Recognition of a plasmid stabilization protein by a nanobody

The target is a plasmid stabilization protein from the Bacteroidota/Chlorobiota group, or possibly one domain of it: MSHVFFHRLAKEEFFQTRDFYDELIFGLCKTFVIEIERCLNIIKTNPLAFPIIKENIRKAVVIKFPYSILYRIEKGNVYILAVMHQKRKPQYWSHRI

The starting nanobody, numbered sequentially along its chain, is: DVQLVESGGGLVQPGGSLRLSCAYSGSTSSIYFLDWYRQAPGKERELVAGIFRLSSDGADSTNYADSVKGRFTISRDSAKNTVYLQMNSLKPEDTAVYYCNAWASSGRRYSEYWGQGTQVTVSS

Computed backbone of the complex, before any changes:
């Protein structure tokens, strides 16, 4: 089973998004967290499950939300680079490798 | 606000063991990420080990830097509001100030908190 690391800015994006949904509609924050956890569990057990979008960077689309988890694999470890809204500037995360 | 206090550092011989503690207090009902970092003289602060959960009733996930895998173990005792770093088979290159870092949410806000650090010295 792979170890999962979060980039500091990916943690910030996760919390900012959680707080956004918590303010928007009752219960939506919890649903968002559940879908993030679902993606992370797939990534932990099968890091190659999601398609490569550039070089060694993979993208897992979060079901029901306009977000994706961007990650890379190094020496059997998973590094979460971003919790990315679909409307963000392409490759804004490129400095987080 | 959350306060983090590290303890358990000291001087130990190569091959020895230490257990670091990070006690947290304040509004700690939603601590999501708890990480140990270290900083050796003249070097950048680096992640050593982490423990996280994304929901209050979720399971913990742990991670370790390659340099400490198999020697260090991170654990959480929620009843004591403490995270431990058990350090075995210590080496001179483990000499550093060790810092506890936490990401916590209180209601609709999250914040990052740092402890003051505890010195670990591994020397014969």
């Amino acid at each position: 089973m792979s170890h999962v690391f979060f980039h500091r800015l990916a943690k910030e994006e996760f919390f900012q998004t959680r707080d956004f949904y918590d303010e928007l509609i009752f219960g939506l924050c919890k649903t968002f967290v559940i879908e993030i956890e679902r993606c992370l569990n797939i990534i932990k057990t099968n890091p190659l499950a999601f398609p490569i979008i550039k070089e060694n960077i993979r993208k897992a689309v979060v079901i029901k939300f306009p977000y994706s988890i961007l990650y890379r694999i190094e020496k059997g470890n998973v590094y979460i680079l971003a919790v990315m809204h679909q409307k963000r500037k392409p490759q804004y995360w490129s400095h987080r490798i | 606000d959350v306060q983090l206090v590290e303890s358990g550092g000291g001087l130990v011989q190569p091959g020895g063991s230490l257990r670091l503690s990070c006690a947290y207090s304040g509004s700690t009902s939603s601590i999501y990420f708890l990480d140990w970092y270290r900083q050796a003289p003249g070097k950048e602060r680096e992640l050593v080990a982490g423990i996280f959960r994304l929901s209050s009733d979720g399971a913990d996930s742990t991670n370790y830097a390659d340099s400490v895998k198999g020697r260090f173990t991170i654990s959480r005792d929620s009843a004591k509001n403490t995270v431990y770093l058990q350090m075995n088979s210590l080496k001179p290159e483990d000499t550093a100030v060790y810092y506890c870092n936490a990401w916590a949410s209180s209601g609709r806000r999250y914040s990052e908190y740092w402890g003051q650090g505890t010195q670990v010295t591994v020397s014969s």

All structures and outcomes here are computed predictions, untested by experiment.

The first mutant changes the nanobody's CDR1, with Y to S at position 32 and D to Y at position 35. Predicted binding is greatly reduced. Y32 lies against the target's F15 and R18 and hydrogen bonds to R18, whereas the short serine reaches only F15. At position 35, a salt bridge to the target's K11 becomes a hydrogen bond from a neutral side chain. Either loss could contribute, and the starting design remains the incumbent.

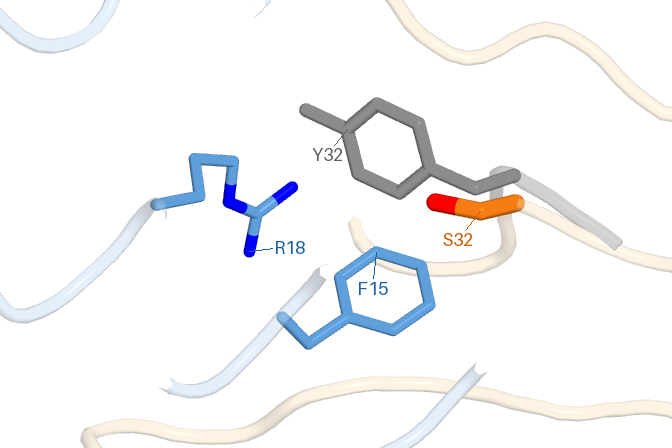
Y to S at position 32 beside the target's F15 and R18, with the old side chain gray, the new one orange and target residues blue. Throughout, dashed lines are the polar contacts of just the one model drawn; the text counts only contacts that most of the models share.

F to R at position 52 in CDR2, together with R to G at position 109 in CDR3, is predicted to be very damaging. The model cannot place this mutant reliably. In the incumbent, F52 rests on V4 and F6 of a target strand, while R109 merely grazes the target's D19. Putting a charge against nonpolar side chains is the likelier problem, though the edits are not tested separately.

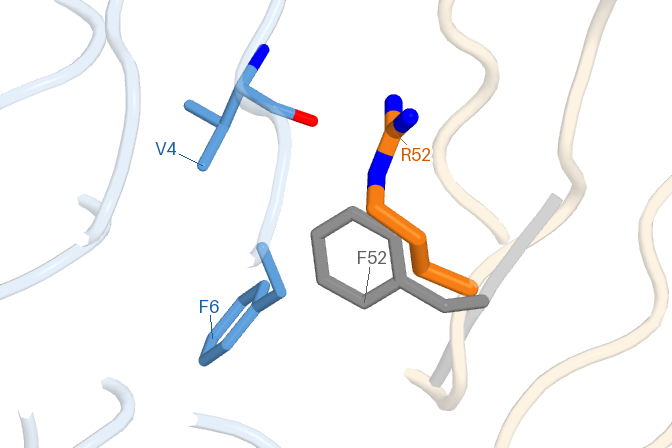
F to R at position 52, overlaid on the earlier pose, with the target's V4 and F6.

The next mutant has F to Y at position 33 in CDR1 and Y to F at position 110 in CDR3. By the model it is far less likely to bind, and no dependable pose emerges. F33 sits among the target's F6, K11 and F15, where an added hydroxyl may be hard to accommodate. Y110, which loses its hydroxyl, lies against the target's E12 and F15.

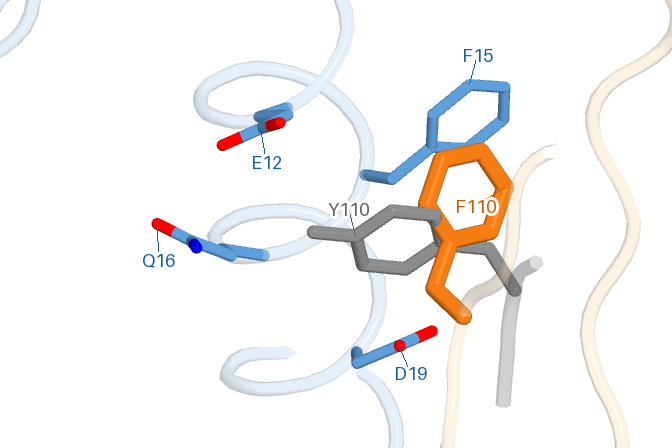
Y to F at position 110, overlaid on the earlier pose, with the target's E12, F15, Q16 and D19.

Combining F to V at position 52, L to V at position 54 and R to W at position 109 is predicted to impair binding severely. Again the pose is uncertain. Both CDR2 edits shorten a side chain that meets the target: F52 covers its V4 and F6, and L54 reaches its F14, E37 and L40. That nonpolar contact may be missed, although the bulky tryptophan in CDR3 could also interfere.

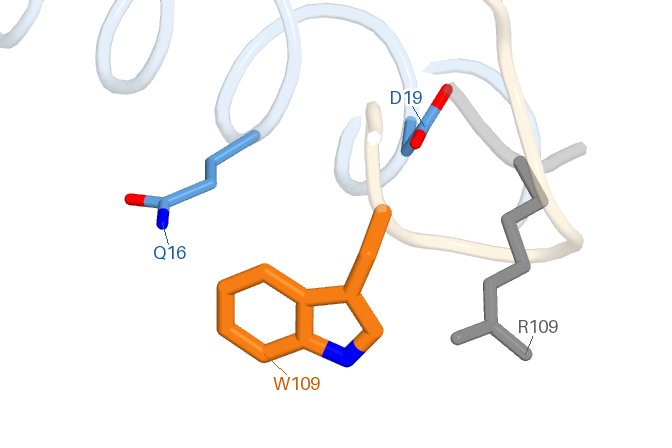
R to W at position 109, overlaid on the earlier pose, with the target's Q16 and D19.

Two CDR3 edits, G to R at position 107 and Y to H at position 110, are predicted to be helpful. The contacts do not explain why. Neither new residue touches the target consistently, and the tyrosine's packing against the target's E12 and F15 is gone. The nanobody's Y32 gains contact with the target's F14, but other contacts lapse. This mutant becomes the incumbent.

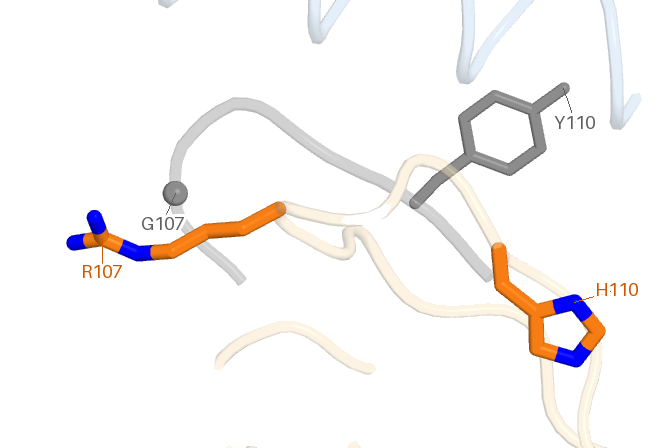
Y to H at position 110 and G to R at position 107, with the old binder overlaid on the new pose and no target residue near enough to draw.

With S to A at position 105 and R to G at position 108, predicted binding is improved again. In the incumbent, S105 only brushes the target's F15, R18 and D19, and R108 has no stable partner. The alanine now packs against the target's R18, and the glycine backbone hydrogen bonds to its D19. Smaller residues may let CDR3 settle closer to this helix. Both edits are carried forward.

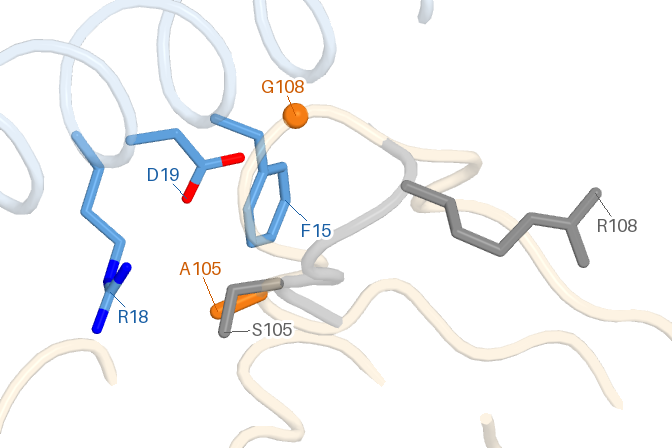
S to A at position 105 and R to G at position 108, with the target's F15, R18 and D19.

L to W at position 54 and A to L at position 104 make a mutant that is less likely to bind, by the model. Where L54 meets the target's F14 and L40, tryptophan also spreads over F6, V33, I36 and E37. However, the nanobody's S55 loses its hydrogen bond to the target's E37, and its R107 loses a salt bridge that the incumbent makes to D22. L104 finds no lasting contact, where alanine skims the target's F15. Wider packing may not repay the lost polar bonds, and the edits are dropped.

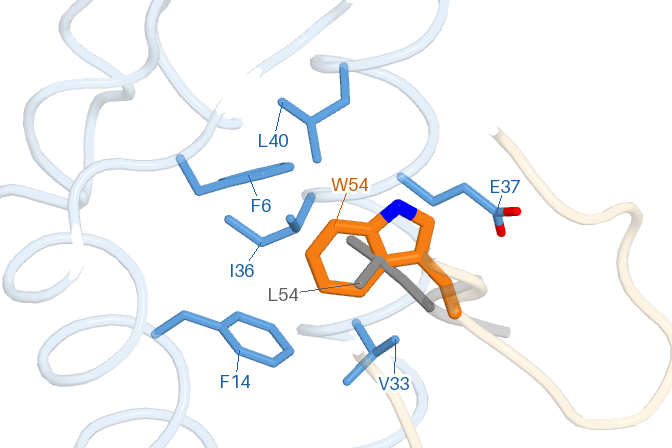
L to W at position 54, with the target's F6, F14, V33, I36, E37 and L40.

The pairing of L to Y at position 54 with A to Y at position 105 is predicted to be very harmful. No trustworthy complex is obtained. L54 lies against the target's F14 and L40, and A105 against its R18. A large ring at either site could crowd the interface.

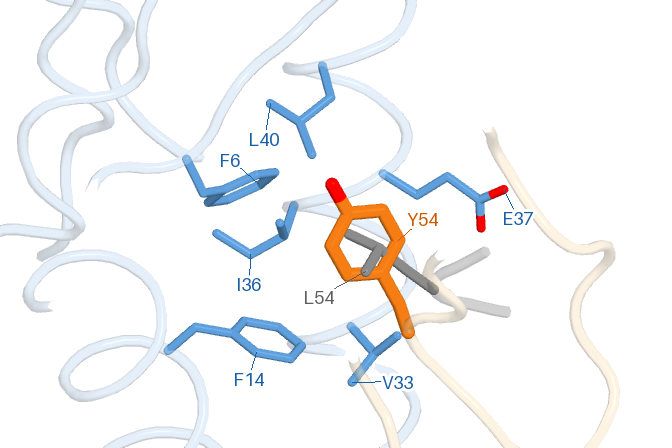
L to Y at position 54, with the target's F6, F14, V33, I36, E37 and L40.

For D to S at position 35 with S to I at position 55, predicted binding is sharply reduced, and the model settles on no clear pose. Serine cannot reproduce the salt bridge from D35 to the target's K11, and isoleucine lacks the hydroxyl that S55 offers to the target's E37. Two charged target residues probably lose their partners at once.

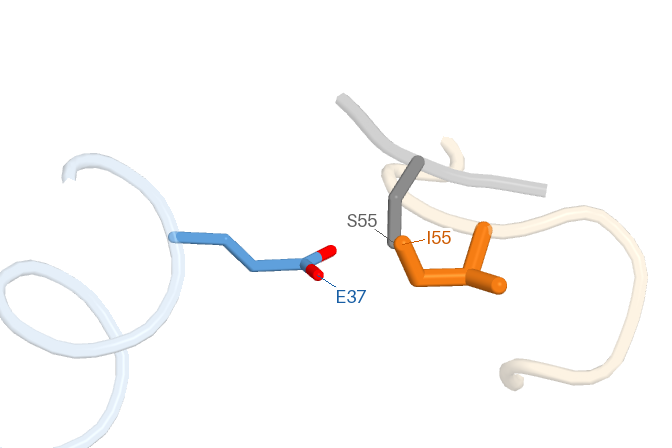
S to I at position 55, overlaid on the earlier pose, with the target's E37.

L to V at position 54, this time with S to R at position 111 in CDR3, is predicted to be tolerated, leaving binding about unchanged. Valine keeps the leucine's contacts with the target's F14 and L40 and adds I36 and E37. Arginine keeps the serine's contact with the target's F15 and forms salt bridges to E12 and D19. These bring no net gain, perhaps because exposed charges are already well solvated by water. The incumbent stays, but the result suggests that valine at 54 was not the main liability in the earlier triple mutant.

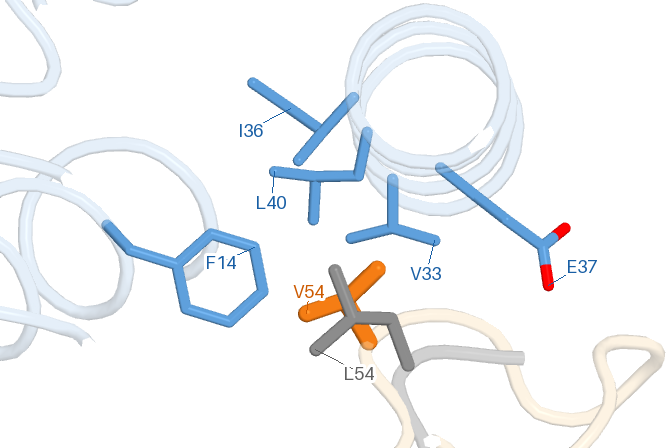
L to V at position 54, with the target's F14, V33, I36, E37 and L40.

A mutant with L to F at position 54, G to D at position 58 and S to K at position 106 is predicted to impair binding. Phenylalanine extends the leucine's contacts to the target's F6, V33 and E37. But D58 in CDR2 puts a negative charge beside the target's E37, which glycine hardly touches, and repulsion is a plausible cost. K106, like the serine it replaces, only skims the target's D19. None of these edits is kept.

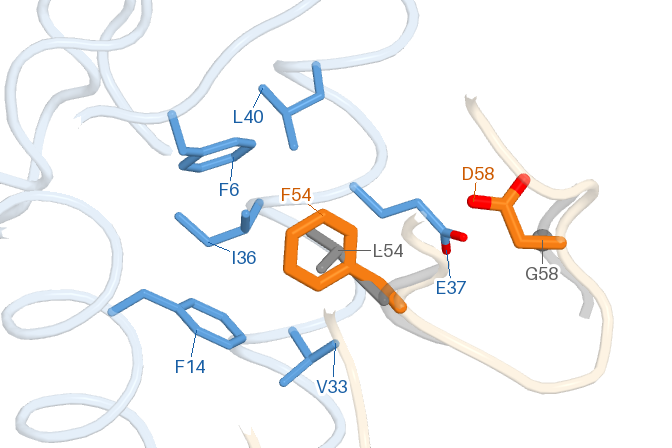
L to F at position 54 and G to D at position 58, with the target's F6, F14, V33, I36, E37 and L40.

S to T at position 30, S to T at position 55 and S to G at position 106 are together predicted to be advantageous. Position 30, in CDR1, makes no regular contact either way. T55 preserves the hydrogen bond to the target's E37 and, with its extra methyl group, also packs against I34 and E37. Where S106 grazes the target's D19, the glycine backbone bonds to R18. The backbones of the nanobody's G108 and R109 now bond to the target's D22 and D19, and H110 gains contact with F15, although R107 gives up its salt bridge. CDR3 appears to fit the helix more closely, and this mutant becomes the incumbent.

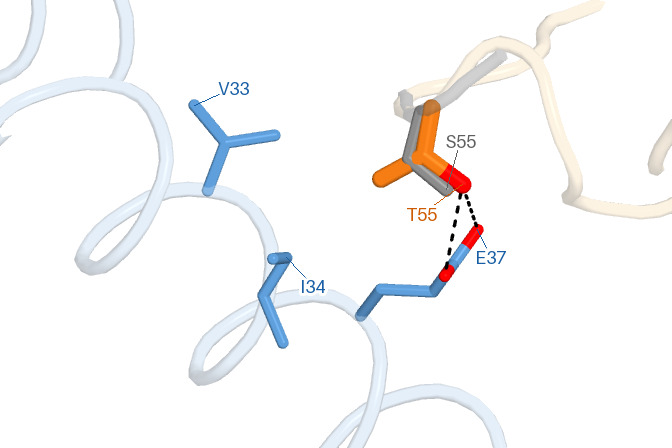
S to T at position 55, with the target's V33, I34 and E37.

With Y to H at position 32 and T to Y at position 55, the model finds the nanobody much less likely to bind. Histidine retains the hydrogen bond to the target's R18 and the contact with F15, but misses F14. Y55 lies against the target's V33 and E37, giving up threonine's contact with I34 and its hydrogen bond to E37. A hydroxyl at the end of a long ring is probably badly placed for that bond. The incumbent is retained.

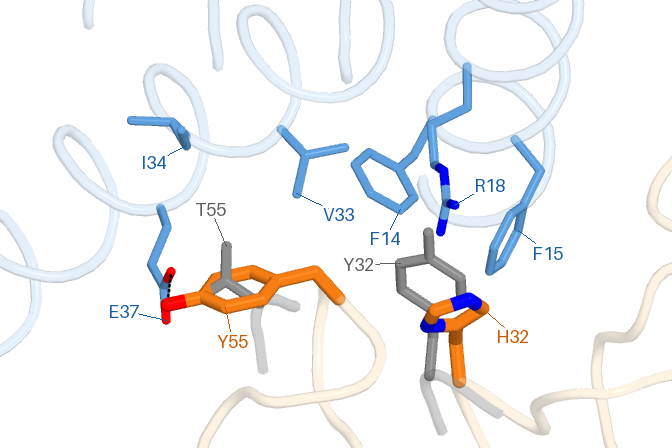
T to Y at position 55 and Y to H at position 32, with the target's F14, F15, R18, V33, I34 and E37.

Restoring three starting residues, by T to S at position 55, G to S at position 106 and G to R at position 108, is predicted to be harmful. Serine at 55 still bonds to the target's E37 but loses threonine's packing. The glycines' backbone bonds to the target's R18 and D22 vanish, as does the bond from the nanobody's R109 to D19. This supports keeping the three incumbent residues as a group, without showing which matters most.

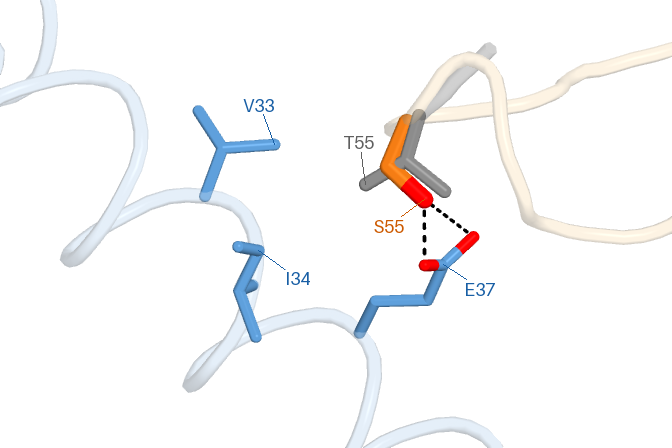
T to S at position 55, with the target's V33, I34 and E37.

F to Y at position 33 and F to M at position 52 are predicted to impair binding greatly, leaving no credible pose. The incumbent's phenylalanines both touch the target's F6, with F33 also meeting K11 and F15, and F52 meeting V4. Each edit has a precedent, since earlier mutants altering either position also lose a clear pose. This surface seems to suit plain aromatic rings.

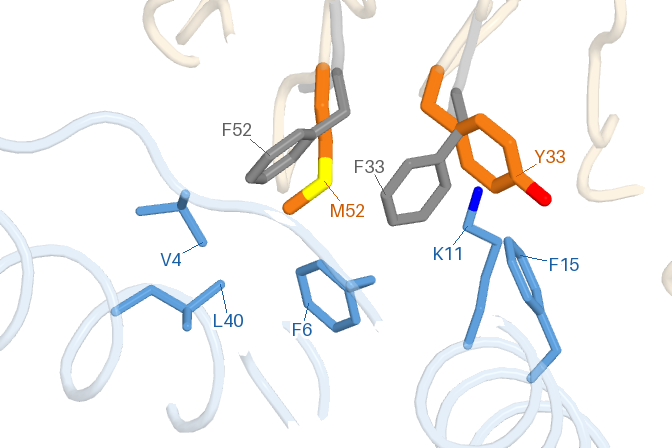
F to Y at position 33 and F to M at position 52, overlaid on the earlier pose, with the target's V4, F6, K11, F15 and L40.

For F to W at position 33, W to Y at position 103 and H to T at position 110, predicted binding is greatly reduced. W33 adds the target's F14 to the phenylalanine's contacts. In CDR3, however, Y103 covers only the target's K11 and F15, where tryptophan also spans R8 and E12. T110 keeps F15 but loses histidine's contact with the target's Q16 and its hydrogen bonding to D19. The CDR3 losses may outweigh the gain, or the larger ring at 33 may itself fit poorly.

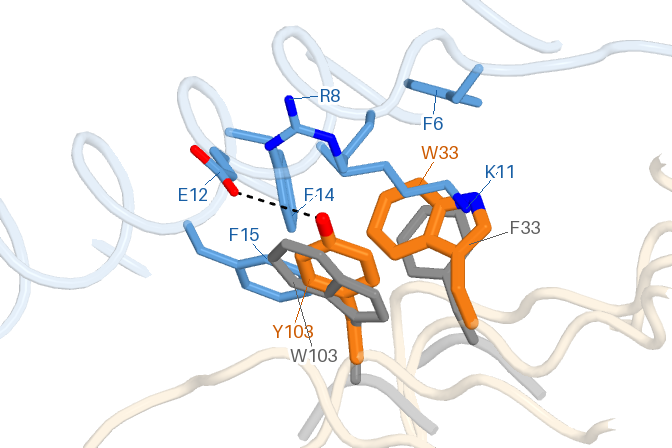
W to Y at position 103 and F to W at position 33, with the target's F6, R8, K11, E12, F14 and F15.

The best design overall is therefore the incumbent carrying T30, T55, A105, G106, R107, G108 and H110. It is predicted to bind far better than the starting nanobody, with a confidently modelled interface.

Its sequence is: DVQLVESGGGLVQPGGSLRLSCAYSGSTSTIYFLDWYRQAPGKERELVAGIFRLTSDGADSTNYADSVKGRFTISRDSAKNTVYLQMNSLKPEDTAVYYCNAWAAGRGRHSEYWGQGTQVTVSS

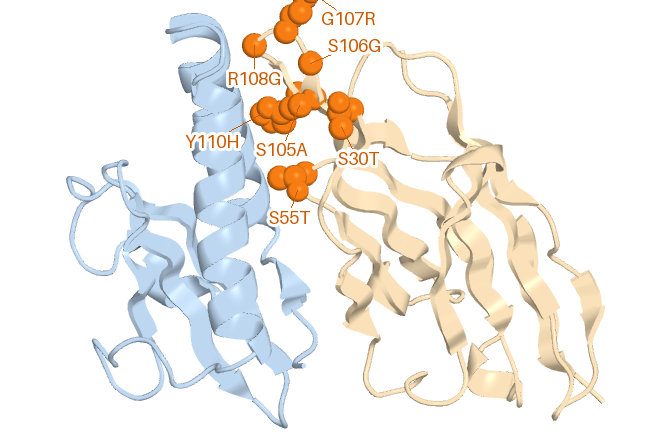
The final complex, with the target pale blue, the nanobody pale orange and side chains that differ from the start as orange spheres.

The predictions favor an aromatic core in the binder: F33 and F52 over the target's V4, F6 and F15, Y32 against its F14, F15 and R18, and W103 along the helix from R8 to F15. They also favor an acidic residue at 35 for the target's K11, a modest aliphatic residue at 54 beside its F14, and threonine at 55 to combine packing with a hydrogen bond to its E37. In CDR3, alanine at 105 and glycine at 106 and 108 appear to bring the backbone within reach of the target's R18, D19 and D22, while H110 engages D19. The binder's E112 pairs with the target's R8, and framework residues 47 and 61 to 64 meet the target's H3, V4, F5 and K44, though none of these binder positions is varied.

The predictions argue against altering the aromatic core, removing the charge at 35, placing rings at 54, 55 or 105, or putting an acid beside the target's E37. Because every mutant combines edits, these preferences are inferences from the pattern as a whole.